# Substitutions in a minibinder against a cyanobacterial nucleotidyltransferase domain protein

The target was a polymerase beta nucleotidyltransferase domain-containing protein from Cyanophyceae.

Target sequence: MTQLTEERKQEIIAEVLAARANREQFLLEMKQRQQAGLKIAQKCASLLKEKYGVTKVVLFGSLLNYEEITPHSDPDLAVWDLPEKDYFKAIAELDNGQDFEVDLVEVQKAHPYILAAIAQGVEL

Starting binder sequence: SMARQYARLRAVVDRSDIPEETKREARAKIDMVENTDATEDQIADVFWWVLYNAEPSEEDIRRVFQ

Modelled complex:
């Protein structure tokens, strides 16, 4: 089972307390992160469809609602029909050089809990 | 252990004054990361989200991780 490192625990505590201290500014920053993340997600979706033959891309997870975004939220992309041999190559090409690490989920391998989240997502 | 931390996070939700709909959402997020092969980042995001929205005291935030 995955555990939280001590460094990550202290980061969470500090970030929650800081966000609580200035909620208006925090929400503004999360809206800006959402907008930046949505742009990156659309660019990634286009690349996946054009270069890798992906037929459908759904953005899901915390980036959909800026009130659910944390300072570390990243785009979660569900993909249909990505050739299995191309998975790691595609992941590497989604590296955008910005403060986002795009997560890529192959729908045919997704856990039922993840499939439920994808169903609430937005097709790109 | 993570089991203790999840139990304490759920206790934070149960004792909070937030709407029941938000409590259900929080419990669903906790269930998802506990019952899947979630990454550390995904787990941390759930802890962050729940602690921010449930608004426990600073002392209780720290106790979740002890």
């Amino acid at each position: 089972m995955t555990q939280l490192t001590e460094e990550r625990k202290q980061e969470i505590i500090a970030e929650v307390l800081a966000a609580r201290a200035n909620r208006e500014q925090f929400l503004l920053e999360m809206k800006q992160r959402q907008q930046a993340g949505l742009k990156i997600a659309q660019k990634c979706a286009s690349l996946l469809k054009e270069k890798y033959g992906v037929t459908k891309v759904v953005l899901f997870g915390s980036l959909l609602n800026y009130e659910e975004i944390t300072p570390h939220s990243d785009p979660d992309l569900a993909v249909w029909d990505l050739p299995e041999k191309d998975y790691f190559k595609a992941i590497a090409e989604l590296d955008n050089g910005q403060d986002f690490e795009v997560d890529l989920v192959e729908v045919q391998k997704a856990h039922p809990y993840i499939l439920a989240a994808i169903a609430q997502g937005v097709e790109l | 252990s993570m089991a203790r931390q999840y139990a304490r996070l759920r206790a934070v939700v149960d004792r909070s004054d937030i709407p029941e709909e938000t409590k259900r959402e929080a419990r669903a997020k906790i269930d998802m990361v506990e019952n899947t092969d979630a990454t550390e980042d995904q787990i941390a995001d759930v802890f962050w989200w729940v602690l921010y929205n449930a608004e426990p005291s600073e002392e209780d935030i720290r106790r979740v991780f002890q």

All structures and binding outcomes described here were predicted by computation rather than measured.

1. The first mutant changed E to V at position 40, F to V at 47 and Y to E at 52, all in binder helix 3. The original residues contacted target L4 and T5, L4, and A19 and F26, respectively. Predicted binding diminished greatly. No reliable complex emerged, possibly because two aromatic contacts were removed together.

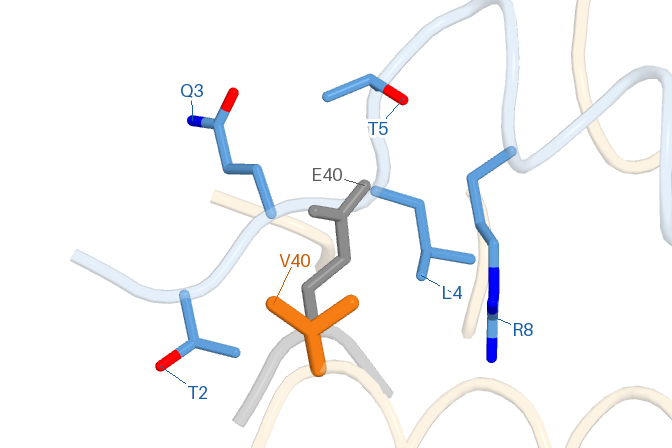
E to V at position 40 (old side chain gray, new orange), with target L4, T5 and R8 (blue). The close-ups each come from a single predicted structure, whose polar contacts are dashed; the text follows the consensus of the predictions, so the two can differ.

2. A to Y at position 38 accompanied L to I at 51 and S to D at 57. A38's backbone hydrogen-bonded to target T2, L51 touched target V16, and S57 grazed target R20. The set was predicted to be harmless but was not kept. Those contacts persisted, and Y38 reached target I114 without evident benefit.

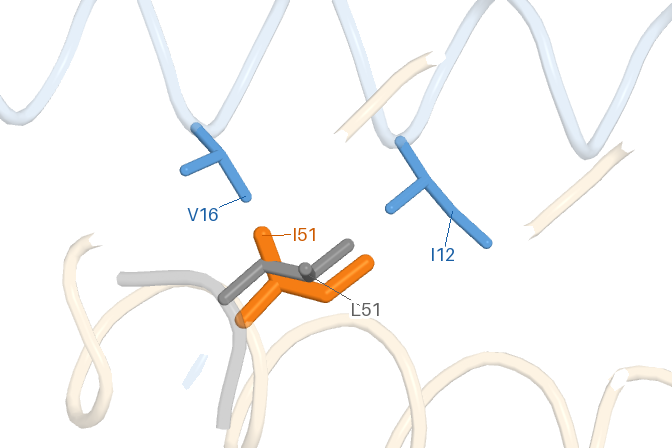
L to I at position 51, with target I12 and V16.

3. This mutant changed S to Q at position 1, T to I at 22 and W to Y at 49. Only W49 had a steady partner, target E68. Predicted binding was essentially unchanged. Y49 also rested against that glutamate, suggesting either ring could serve.

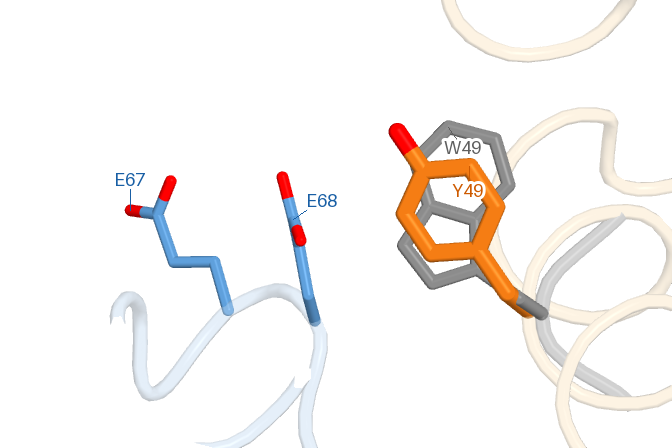
W to Y at position 49, with target E67 and E68.

4. W to Y at position 49 recurred with Q to Y at 5, which grazed target L4 and K9, and K to R at 23, outside the interface. The mutant scored level with the start. Y5 hydrogen-bonded to target K9, while binder F65 lost target L4.

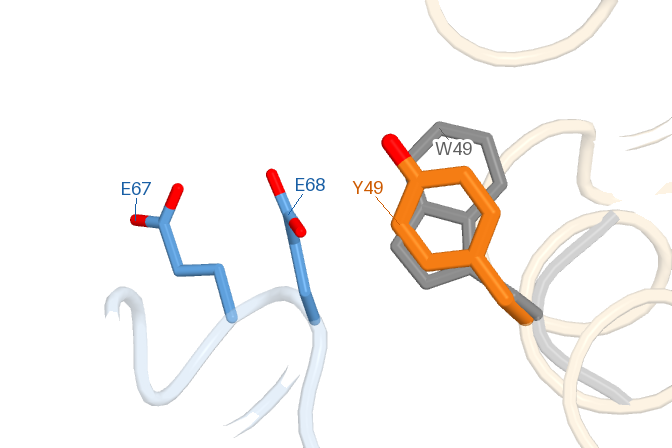
W to Y at position 49, beside target E67 and E68.

5. E to F at position 25 removed a like charge near target E68, and R to Q at 62 altered a contact with target I13. The predicted effect was neutral. Binder K29 lost its salt bridge to target E68 and Q62 made little contact, perhaps offsetting any relief from repulsion.

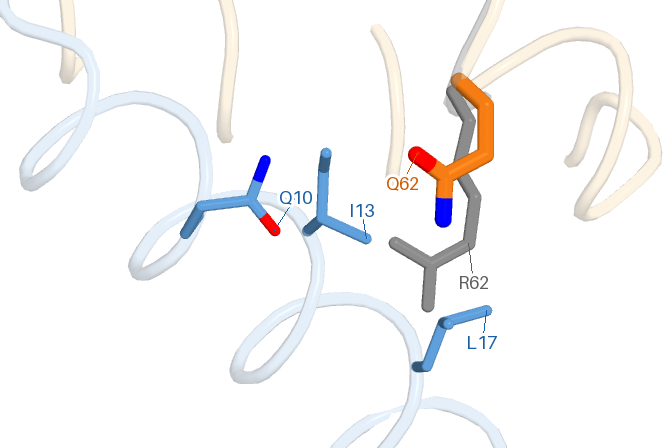
R to Q at position 62, with target I13 and L17.

6. M to R at position 32, against target Y113, was paired with A to F at 54, which lacked a partner. Predicted binding hardly moved. R32 preserved the contact, plausibly through its long aliphatic stem, and F54 found none.

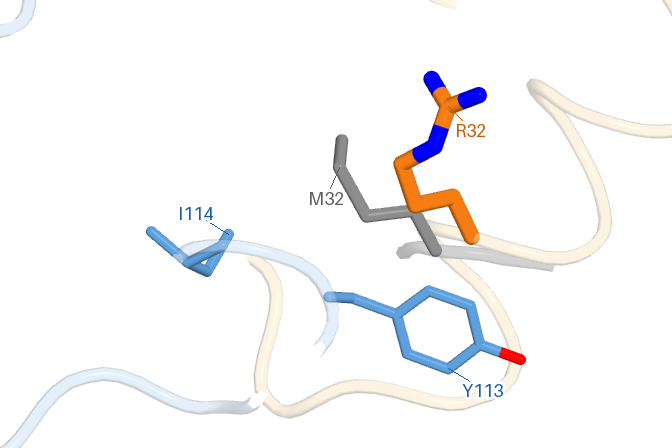
M to R at position 32, with target Y113 and I114.

7. The substitutions were E to Y at position 25, near target E68; T to L at 39, grazing target T2; and Y to R at 52, against target A19 and F26. They were predicted to be harmful. R52 kept target F26 and bonded to the E67 backbone but lost A19, suggesting that a ring covered this nonpolar patch better.

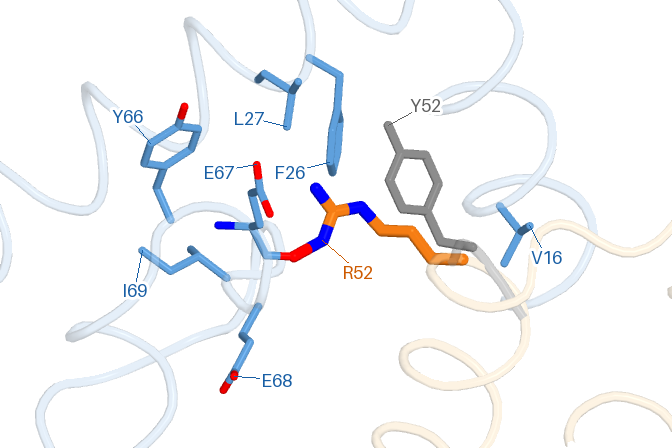
Y to R at position 52, with target F26 and E67.

8. W to R at position 49, against target E68, came with E to D at 55, a loop residue salt-bridged to target R23. The pair was predicted to boost binding and was carried forward. R49 hydrogen-bonded to the target backbone at E67 and I69, and D55 bridged both target R20 and R23. Either polar gain could have been responsible.

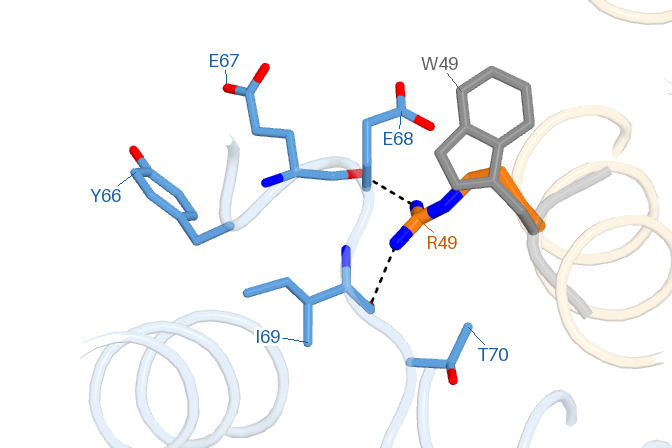
W to R at position 49, with target E67, E68 and I69.

9. Next came I to F at position 43, Y to I at 52 and E to Q at 58. I43 had touched target T2 and L4; Y52, target A19, R20, R23 and F26; and E58, target L17. By the score, the mutant was far inferior to the best design so far. It could not be placed confidently, with the loss of tyrosine's broad contact one plausible cause.

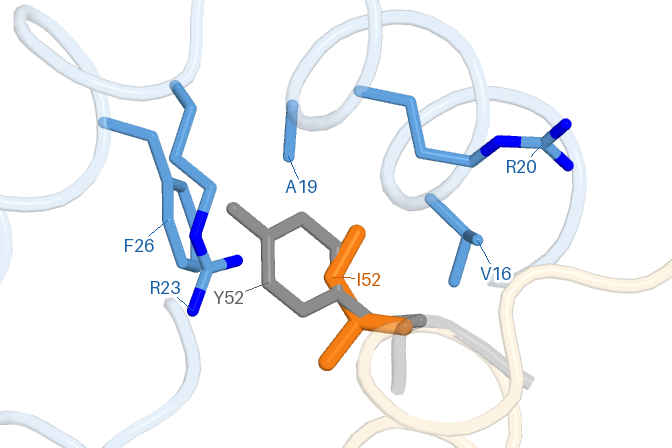
Y to I at position 52, with target A19, R20, R23 and F26.

10. D to N at position 41 neutralized a residue salt-bridged to target R8 but near target E101. W to I at 48 shrank one spanning target I12, E15, V16, A19, F26, T70 and P71. The pair was predicted to be harmless and was not adopted. N41 hydrogen-bonded to target R8, and I48 retained target I12, E15, V16 and T70, so the large ring appeared dispensable.

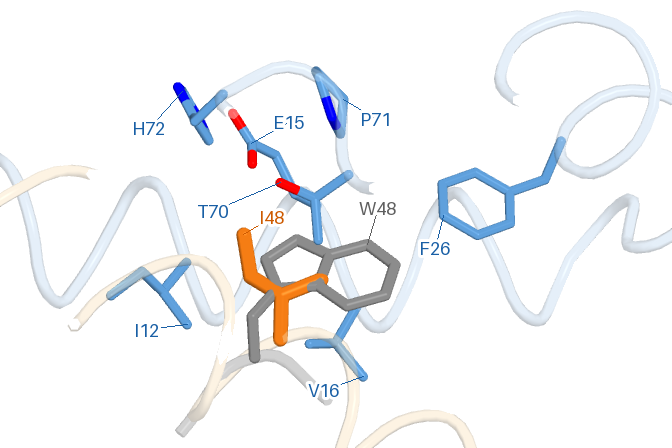
W to I at position 48, with target I12, V16 and T70.

11. This mutant changed M to E at position 32, A to N at 44 and R to A at 49. The old residues contacted target Y113, R8 and I12, and E67 through I69, respectively. Predicted binding diminished. N44 kept its partners, whereas E32 and A49 lost theirs, making those two the likelier causes.

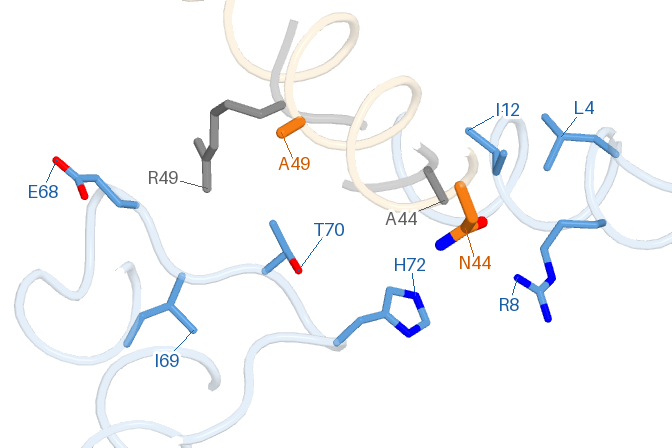
A to N at position 44 and R to A at 49, with target R8, I12 and E68.

12. R to N at position 49, facing target E67 through I69, joined I to V at 61 and F to Q at 65 in helix 4. Both helix 4 residues touched target I13, and F65 also covered target L4, K9 and I12. The combination was predicted to be harmful. V61 and Q65 contacted only target I13, and N49 made no backbone bonds. Reduced nonpolar burial and shorter reach may both have contributed.

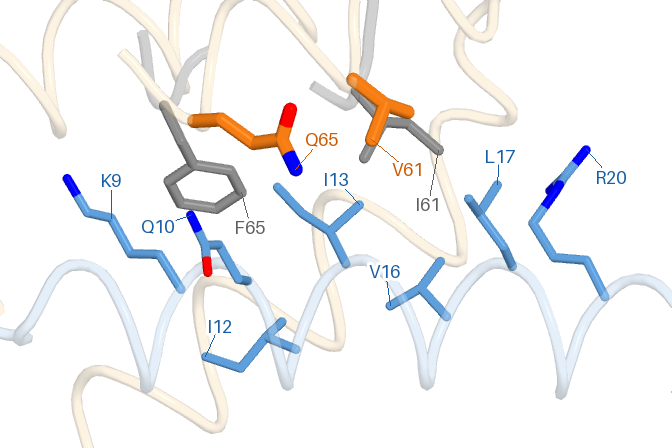
F to Q at position 65 and I to V at 61, with target K9, I12 and I13.

13. K to R at position 29, salt-bridged to target E68, was combined with F to Y at 47, near target L4, and Y to Q at 52, on the target patch around F26. Predicted binding diminished sharply. No dependable complex was obtained, again implicating the missing ring at position 52 without isolating it.

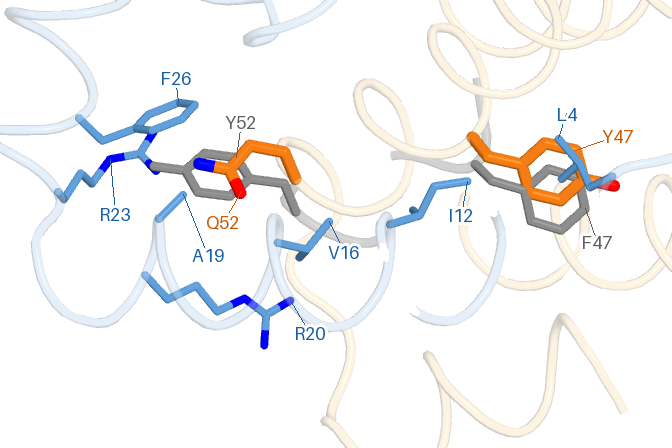
Y to Q at position 52 and F to Y at 47, with target L4, A19 and F26.

14. D to N at position 41, by target R8, and W to I at 48, over target I12 and V16, returned with D to S at 45, which hydrogen-bonded to target T70. The mutant was superior by the score and became the best design so far. S45 kept that bond and fitted against the threonine, while binder N41 gained target D74 and H72, and binder Q42 gained target D103. Only the serine distinguished this from mutant 10, so it supplied the gain in this background, perhaps by removing negative charge near the target's acidic residues.

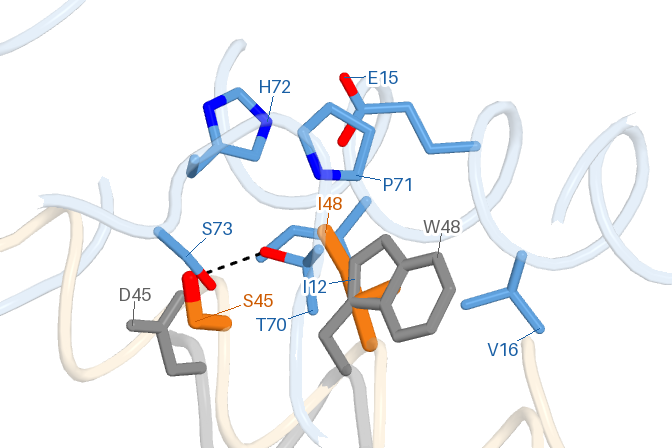
W to I at position 48 and D to S at 45, with target V16, T70 and S73.

15. F to Y at position 47, lightly touching target L4 and I12, was paired with R to P at 49, bonded to the target backbone at E67 and I69. The pair was predicted to be very harmful. Y47 rested on target I12, and P49 kept target E68 but lost both bonds. Proline may also have distorted helix 3, and the new hydroxyl may have suited its nonpolar surroundings poorly.

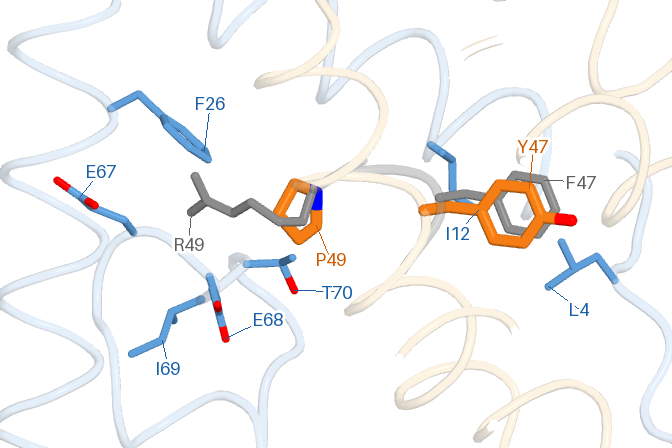
R to P at position 49 and F to Y at 47, with target L4, I12 and E68.

16. The substitutions were A to G at position 11, outside the interface; E to L at 25, near target E68; and R to W at 49, along target E67 through I69. They were predicted to be helpful and were retained. Binder L25, K29 and W49 all lay against target E68, and W49 bonded to the target E67 backbone. Replacing repulsion with packing, without losing the salt bridge as mutant 5 had, was a plausible but unisolated cause.

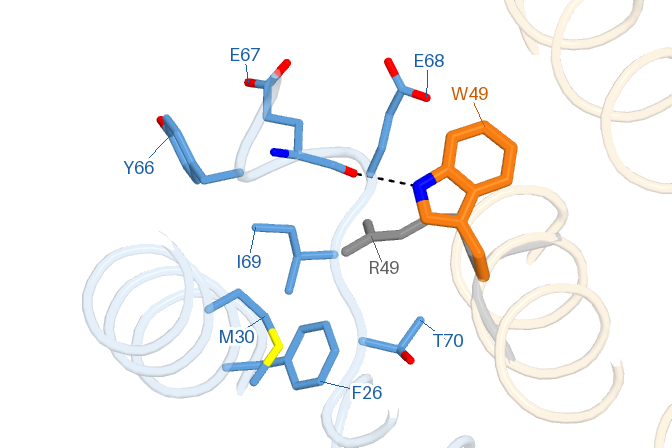
R to W at position 49, with target E67 and E68.

17. S to Q at position 1, grazing target Q3, accompanied two reversions: S to D at 45, on target T70, and I to W at 48, on target I12, E15, V16 and T70. The mutant was inferior by the score. D45 added hydrogen bonds to target S62 and S73, and W48 spread further, so the new contacts did not explain the decline. Burying aspartate's charge may have been costly.

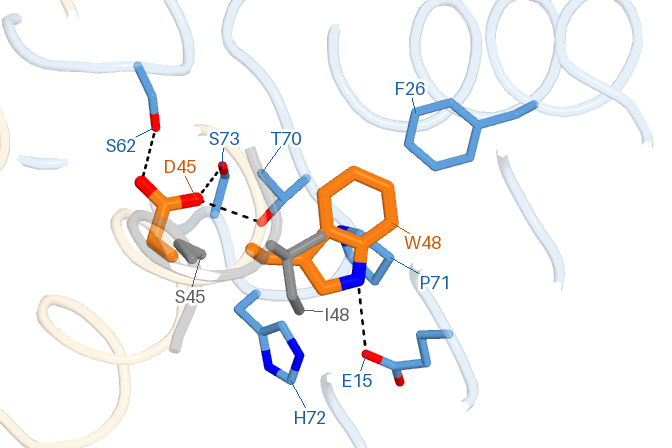
I to W at position 48 and S to D at 45, with target F26, S62, T70 and S73.

18. I to V at position 43, against target T2 and L4, came with S to N at 45, bonded to target T70. Together they were predicted to diminish binding. Both kept their partners and N45 added target S73, although binder L25 lost target E68. The cause was unclear: valine may have buried less surface, or position 45 may have favored a smaller residue.

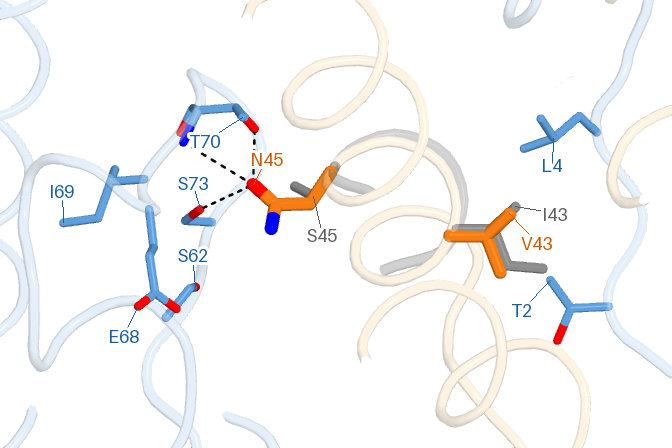
S to N at position 45 and I to V at 43, with target T2, L4, T70 and S73.

Mutant 16 was the best overall, far superior to the start by the score. It carried A to G at position 11, E to L at 25, D to N at 41, D to S at 45, W to I at 48 and E to D at 55.

Final binder sequence: SMARQYARLRGVVDRSDIPEETKRLARAKIDMVENTDATENQIASVFIWVLYNADPSEEDIRRVFQ

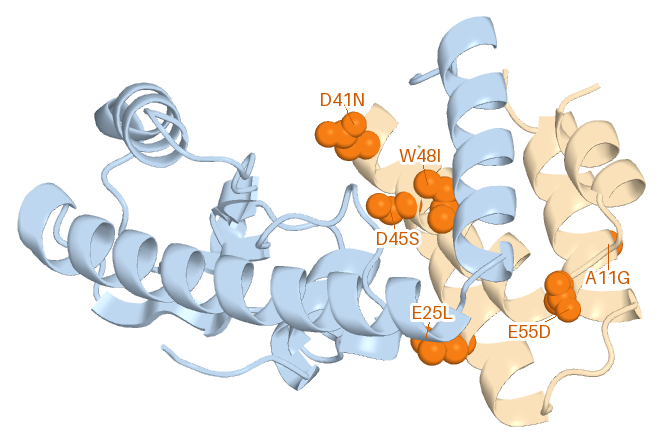
The final complex, with the target pale blue, the binder pale orange and substituted side chains as orange spheres.

The predictions favored a nonpolar binder face, built from I43, F47, I48, L51, I61 and F65, against target L4, I12, I13 and V16, with binder Y52 covering target A19 and F26. Around it, they favored neutral N41 at target R8, small S45 at target T70, and acidic D55 between target R20 and R23. Target E68 was best served by uncharged binder L25, positive K29 and a large residue at 49, where W, Y and R were all tolerated.

The predictions disfavored mutants that replaced binder Y52 or F47, made position 65 polar, put A, N or P at 49, or enlarged S45 to D or N, although each such substitution came with others. Extra hydrogen bonds alone did not reliably improve predicted binding.